The target was the sulfurtransferase TusA from Buchnera aphidicola.

Target sequence: MKINQIKILNLLGLKCPIPIMQLKNKIRTMKKKEKLIVLSDDIYSKREIMLFCNCMGHNIIQITYKKKIIKYYIERQ

Starting binder sequence: MIDFSKLSDEEIEKIAEAPEKEANEYAVEVWKQAKEAKKKGQSMVDFIRKIAERLHDKAAKVSKTDPKKGEKYERNASPFRLLELLAADEQ

Folding the sequences together gives this model.
């Protein structure tokens, strides 16, 4: 059970390129297999977040949408 | 299979005109090839920057006669500029 290892990164209200730089810095503080919930309200950041995770090898477990918020469940590899 | 170390003008055009999903896939492949180049003593940043510059130059030329097409080309260059930033940060 890994529920108690989930960290949250709030990127609401931020516009490119700030969200991707904060995501990168946050993941650098995490251990392998730790999970991160990323909150964004900027659809244009999705492309960068997905590209970053793909290139760095981090796993996007799920992306959910509710109202104007995009929630990314990411696992560090 | 595109060899991003030796891009032809046709290959640059293919990337510039690609749908957004495919352009992202090309960027991922560039990242992988840039990492292989680094293992051989080459600069990841220089590897990626050359591609980003060619895409930007192509977009700038096209924008003079077709601004909407130039805008698309710039959008497809954006992933490569992001990768250049990420590569520079890792050095």
């Amino acid at each position: 059970m890994k529920i108690n290892q989930i960290k949250i990164l709030n990127l609401l209200g931020l516009k490119c390129p700030i969200p991707i730089m904060q995501l990168k810095n946050k993941i650098r503080t995490m251990k392998k297999k730790e999970k991160l919930i990323v909150l964004s309200d900027d659809i244009y950041s999705k492309r960068e977040i997905m590209l970053f995770c793909n290139c760095m090898g981090h796993n996007i477990i799920q992306i959910t949408y509710k109202k104007k918020i995009i929630k990314y469940y990411i696992e560090r590899q | 299979m595109i060899d991003f170390s030796k891009l032809s003008d046709e290959e640059i055009e293919k990337i510039a005109e690609a749908p957004e999903k495919e352009a992202n896939e090309y960027a991922v492949e560039v990242w992988k090839q840039a990492k292989e180049a680094k293992k051989k003593g080459q600069s990841m940043v220089d590897f990626i920057r050359k591609i980003a510059e060619r895409l930007h130059d192509k977009a700038a030329k096209v924008s003079k006669t077709d601004p909407k097409k130039g805008e698309k080309y710039e959008r497809n260059a954006s992933p490569f500029r992001l990768l250049e930033l990420l590569a520079a940060d890792e050095q």

Every structure and outcome here was predicted by computer, and none rests on a binding measurement.

## Trial 1: positions 79 and 82

The first swaps, P79V and L82K, were both in the binder's helix 4. Pro79 had rested against the target's Arg47, and Leu82 against its Ile20, Glu48 and Leu51. The variant ranked worse, so the starting design remained the template, the best design so far. The new side chains could not be placed reliably, though a charged lysine may be a poor neighbor for isoleucine and leucine.

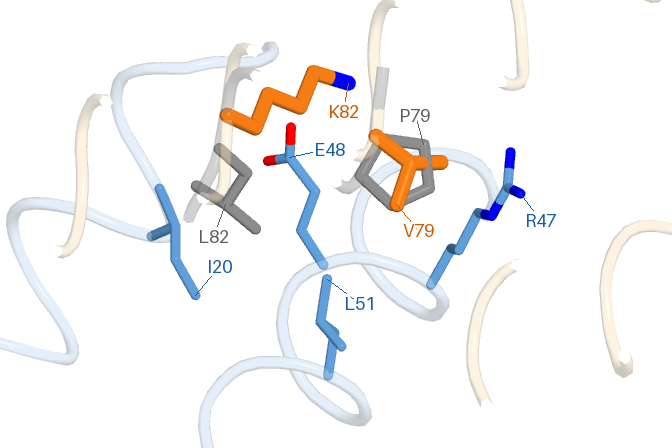
L82K and P79V, laid onto the earlier design's pose near the target's Ile20, Arg47, Glu48 and Leu51, with old side chains gray, new ones orange and target residues blue. Only one of the repeated predictions is pictured each time, with dashes for its possible hydrogen bonds; the text goes by what most predictions agree on, which may be fewer bonds.

## Trial 2: positions 24, 79 and 83

Next came N24R, P79L and L83F. Asn24, in helix 2, had hydrogen-bonded to the target's Arg47, which Pro79 also touched, while Leu83 met the target's Leu51 and Cys55. Predicted binding was far worse. The pose was too uncertain to read, but an arginine facing another arginine might have been repelled.

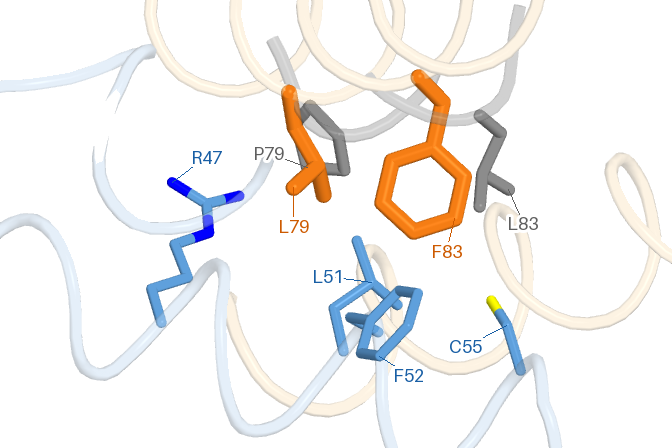
L83F and P79L with the target's Arg47, Leu51, Phe52 and Cys55.

## Trial 3: position 24

N24D gave a negative charge to the asparagine that hydrogen-bonded to the target's Arg47. This design ranked better and became the template. Asp24 still lay against Arg47 and now formed a salt bridge with it. Aspartate is nearly the same shape as asparagine, so the gain probably came from the charge.

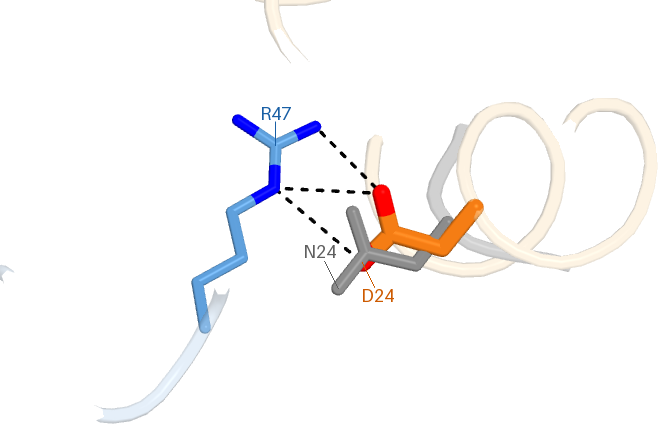
N24D beside the target's Arg47.

## Trial 4: positions 82 and 90

L82F and E90M both lay in helix 4. Leu82 had touched the target's Ile20, Glu48 and Leu51, and Glu90 had formed a salt bridge with its Lys24. The pair was predicted to bind better, and both swaps entered the template.

Phe82 kept the leucine's partners, while Met90 traded the salt bridge for contact with the target's Met56. Elsewhere, Val28 left the target's Asn54, and Leu85 and Asp89 left its Met21. Added hydrophobic packing may have outweighed those losses, but neither swap could be credited alone.

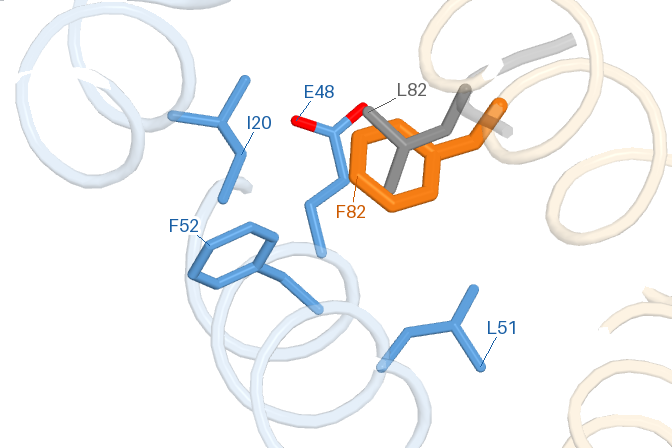
L82F among the target's Ile20, Glu48, Leu51 and Phe52.

## Trial 5: positions 82 and 86

F82E replaced the ring lying on the target's Ile20, Glu48 and Leu51, and L86F enlarged the leucine touching its Phe52. The result ranked far worse. Phe86 spread across the target's Lys24, Leu51, Phe52 and Met56, but Glu82 touched only Glu48. Losing hydrophobic contact while bringing negative charges together was a likely cost.

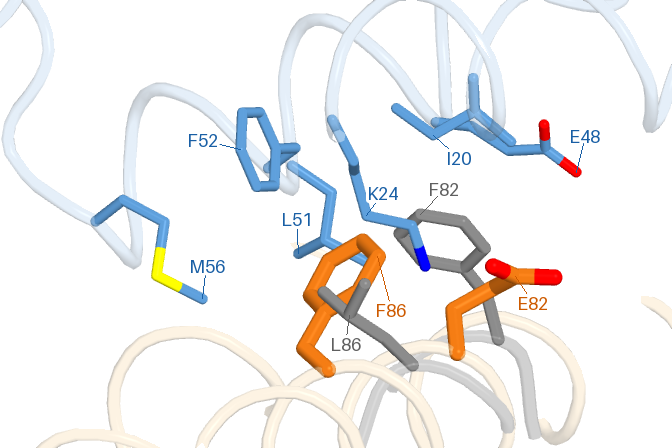
L86F and F82E with the target's Ile20, Lys24, Glu48, Leu51, Phe52 and Met56.

## Trial 6: positions 24, 27 and 86

This trial combined D24E, A27M and L86F. Asp24 had paired with the target's Arg47, Ala27 had grazed its Leu51, and Leu86 had met its Phe52. The variant was predicted to bind much worse.

Met27 reached Leu51, and Phe86 covered the target's Ile20, Leu51, Phe52 and Met56. However, Glu24 found no lasting partner, the binder's Glu20 lost its own salt bridge to Arg47, and Phe82 left Leu51. The larger side chains may have pushed the binder out of position.

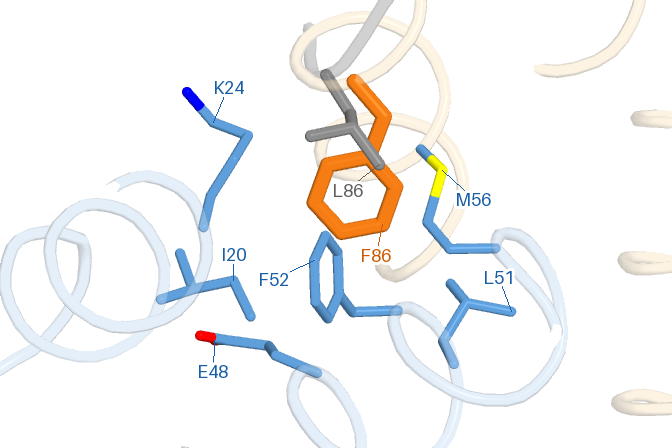
L86F with the target's Ile20, Lys24, Glu48, Leu51, Phe52 and Met56.

## Trial 7: positions 75 and 82

R75K changed a residue whose backbone hydrogen-bonded to the target's Arg47, and F82H changed the ring on its Ile20, Glu48 and Leu51. Together they ranked far worse. Lys75 preserved the backbone bond. His82 hydrogen-bonded to Glu48 but lost Ile20 and Leu51, perhaps being too polar for that surface.

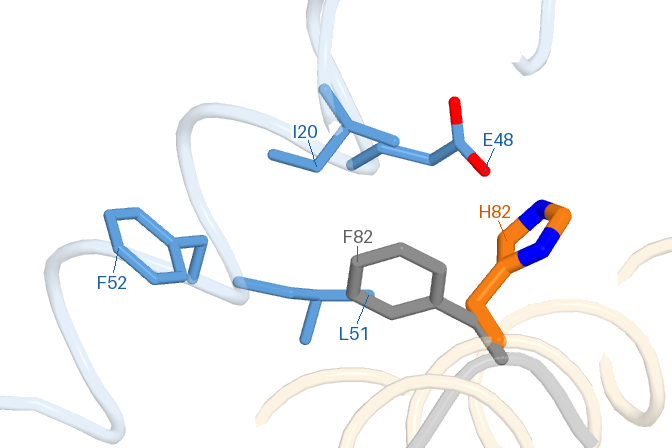
F82H near the target's Ile20, Glu48, Leu51 and Phe52.

## Trial 8: positions 31, 75 and 79

Here the swaps were W31I, R75D and P79V. Trp31, in helix 2, had covered the target's Cys55 and Met56, Arg75 had bonded to its Arg47 through the backbone, and Pro79 had touched Arg47 and Leu51. Predicted binding came out much worse.

Ile31 reached only Cys55, Asp75 had no stable contact, and Val79 merely brushed the proline's partners. Leu83 also slipped off Cys55. The interface had loosened in several places, so no single swap could be blamed.

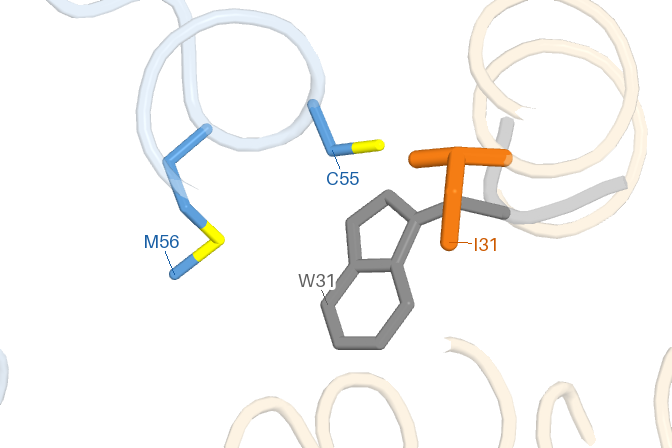
W31I beside the target's Cys55 and Met56.

## Trial 9: position 82

F82H was now made alone, replacing the phenylalanine on the target's Ile20, Glu48 and Leu51. It ranked worse. His82 again hydrogen-bonded to Glu48 and lost the hydrophobic partners, apparently a poor trade. The drop was smaller than in trial 7, suggesting that R75K had carried a cost its contacts did not reveal.

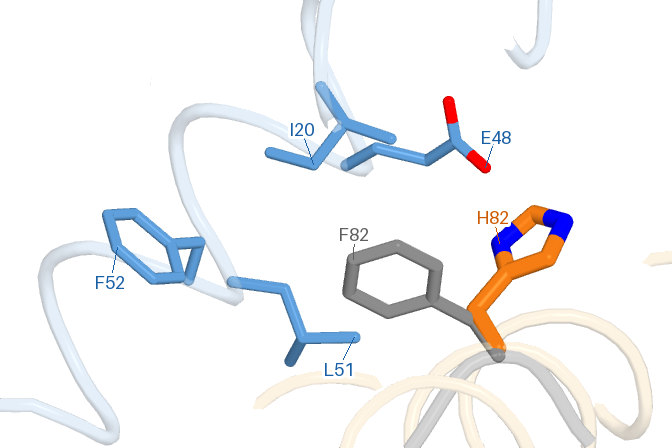
F82H on its own, with the target's Ile20, Glu48, Leu51 and Phe52.

## Trial 10: positions 20 and 82

E20Q neutralized the helix 2 glutamate paired with the target's Arg47, while F82L restored leucine at the site facing its Ile20, Glu48 and Leu51. This design was predicted to bind worse. Gln20 touched Arg47 without a salt bridge, and Leu82 kept the ring's partners, though Met90 left the target's Met56. Either the missing charge or the smaller side chain could have been responsible.

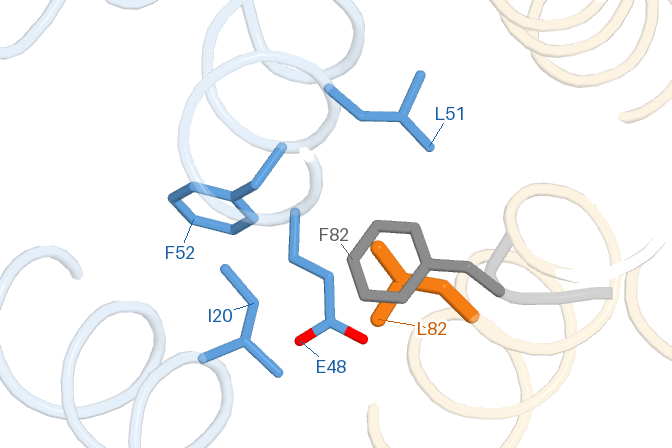
F82L with the target's Ile20, Glu48, Leu51 and Phe52.

## Trial 11: positions 24, 82 and 90

D24E lengthened the acid paired with the target's Arg47. F82Y added a hydroxyl to the ring on its Ile20, Glu48 and Leu51, and M90Y replaced the methionine on its Met56. The combination ranked far worse. Every new side chain kept its predecessor's contacts, salt bridge included, so the contacts did not explain the result.

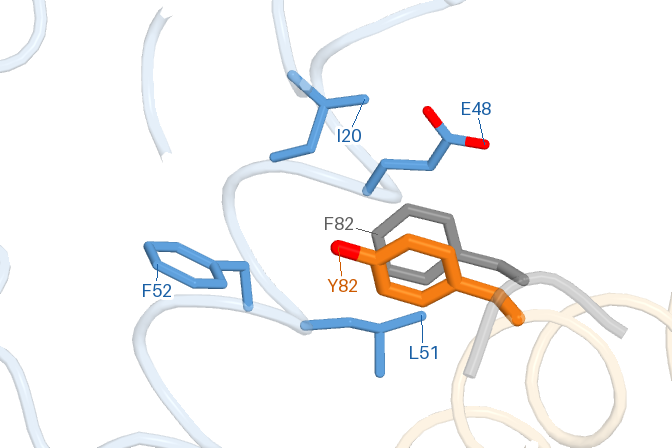
F82Y with the target's Ile20, Glu48, Leu51 and Phe52.

## Trial 12: positions 82 and 86

F82L and L86V shrank two helix 4 residues, the first touching the target's Ile20, Glu48 and Leu51, the second its Phe52. Worse binding was predicted. Val86 still met Phe52, but Leu82 fell short of Leu51, and Met90 left the target's Met56. New contacts at the edges, including Val28 with the target's Asn54, apparently did not offset the thinner packing.

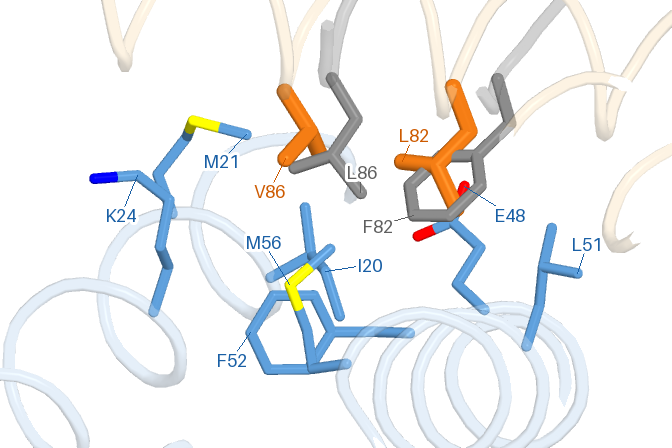
F82L and L86V with the target's Ile20, Met21, Lys24, Glu48, Leu51, Phe52 and Met56.

## Trial 13: position 24

D24H put a histidine in place of the aspartate paired with the target's Arg47. The design ranked worse. His24 turned instead to the target's Met50 and Leu51 and hydrogen-bonded to its Asn54. As in trial 3, the salt bridge seemed worth more than neutral contacts.

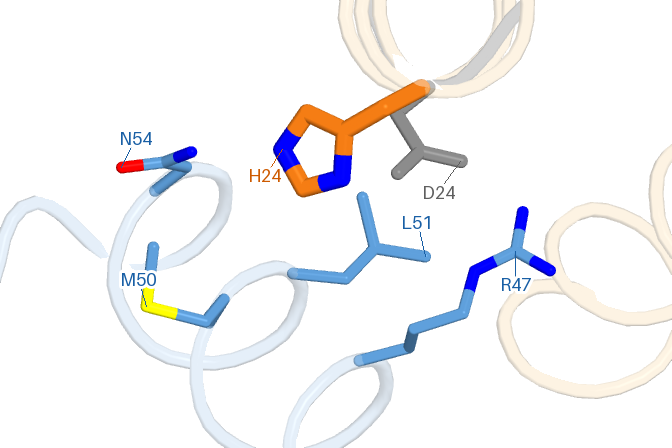
D24H with the target's Arg47, Met50, Leu51 and Asn54.

## Trial 14: positions 24, 79 and 90

D24E, P79Y and M90D came together. Asp24 had paired with the target's Arg47, Pro79 had lain on Arg47 and Leu51, and Met90 had touched the target's Met56. The variant was predicted to bind far worse.

Tyr79 kept the proline's partners, but Glu24 only skimmed Leu51, Asp90 held nothing consistently, and Arg75 lost its backbone bond to Arg47. The weakened hold on that arginine probably contributed.

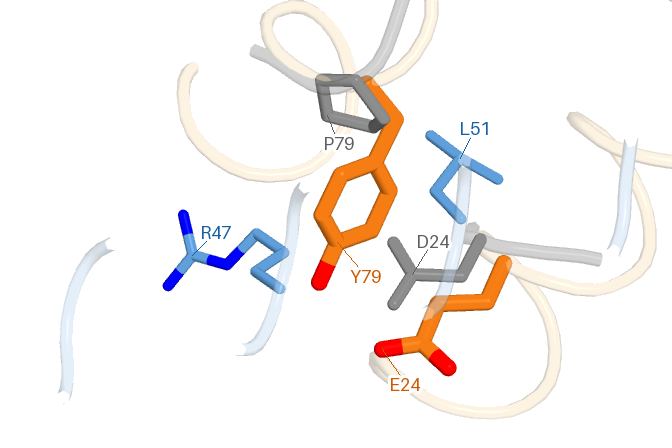
P79Y and D24E near the target's Arg47 and Leu51.

## Trial 15: positions 27 and 89

A27I enlarged the alanine just within reach of the target's Leu51, and D89N neutralized the helix 4 aspartate paired with its Lys24. The pair ranked much worse.

Asn89 lost the salt bridge and only brushed the target's Arg28. Ile27 settled on Leu51, but Phe82 left it, while Pro79's contact and Glu20's salt bridge with the target's Arg47 disappeared. The resemblance to trial 6 suggested that bulk at position 27 displaced its neighbors.

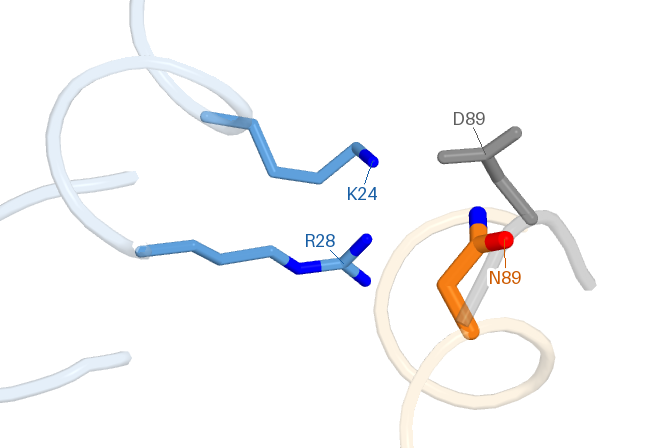
D89N with the target's Lys24 and Arg28.

## Trial 16: position 78

S78H replaced a helix 4 serine that lightly touched the target's Arg47. It ranked about the same, and the template stayed unchanged. His78 hydrogen-bonded to the target's Glu48, a bond that may have been worth little more than those to water it replaced.

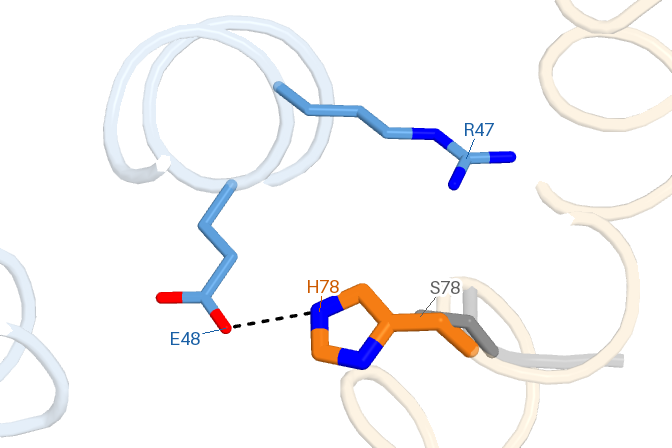
S78H with the target's Arg47 and Glu48.

## Trial 17: positions 30, 83 and 89

This trial made V30A, L83V and D89E. Val30, in helix 2, had no regular target partner, Leu83 touched the target's Cys55, and Asp89 paired with its Lys24. The design was predicted to bind better, and all three swaps joined the template.

Ala30 stayed clear of the target, Val83 kept Cys55, and Glu89 kept the salt bridge. Around them, Phe82 gained the target's Phe52, Leu86 gained Cys55, and Val28 regained the target's Asn54. The helices may have settled more closely, though no swap was tested alone.

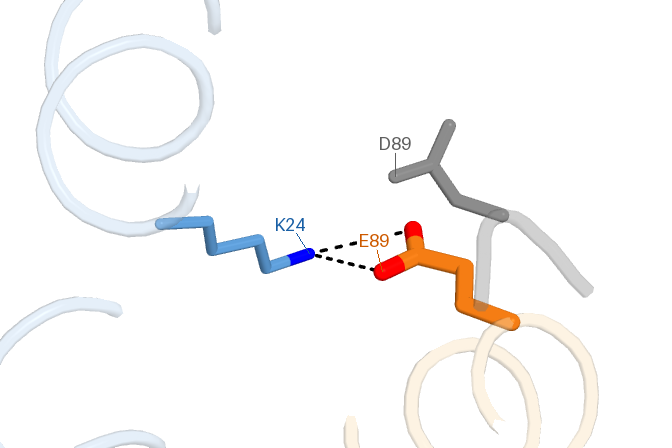
D89E beside the target's Lys24.

## What the predictions favored

The design from trial 17 was the best overall. It carried N24D, V30A, L82F, L83V, D89E and E90M, ranked far better than the start, and had a confidently predicted interface.

Final binder sequence: MIDFSKLSDEEIEKIAEAPEKEADEYAVEAWKQAKEAKKKGQSMVDFIRKIAERLHDKAAKVSKTDPKKGEKYERNASPFRFVELLAAEMQ

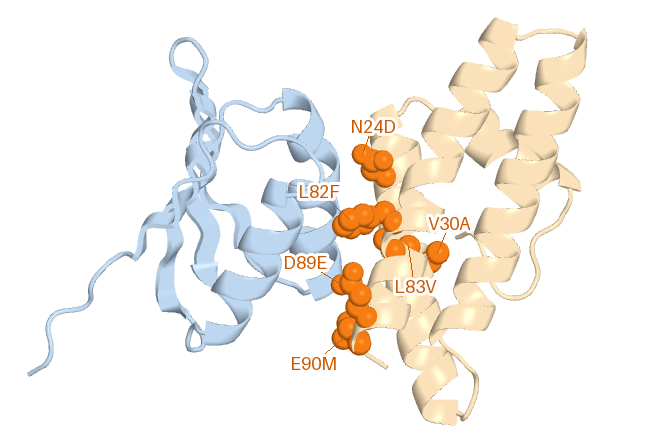
The final complex, with the target pale blue, the binder pale orange and side chains that differ from the start shown as orange spheres.

The predictions favored acids facing the target's positive charges. The binder's Glu20 and Asp24 paired with Arg47, which also took hydrogen bonds from Ser78 and the backbone of Arg75, while Glu89 paired with the target's Lys24. Aspartate at position 24 had the clearest support, beating asparagine and histidine in single swaps.

They also favored well-fitted hydrophobic side chains. Phe82 covered the target's Ile20, Glu48, Leu51 and Phe52, with Pro79 alongside on Arg47 and Leu51. Trp31, Val83, Leu86 and Met90 shared the patch formed by the target's Phe52, Cys55 and Met56.

The choices to avoid, by these predictions, were polar or charged residues at binder position 82 and the loss of an acid at 20, 24 or 89. Glutamate at 24, extra bulk at 27 or 86, and replacements for Trp31, Arg75 or Pro79 appeared only in designs that ranked worse, although always alongside other swaps.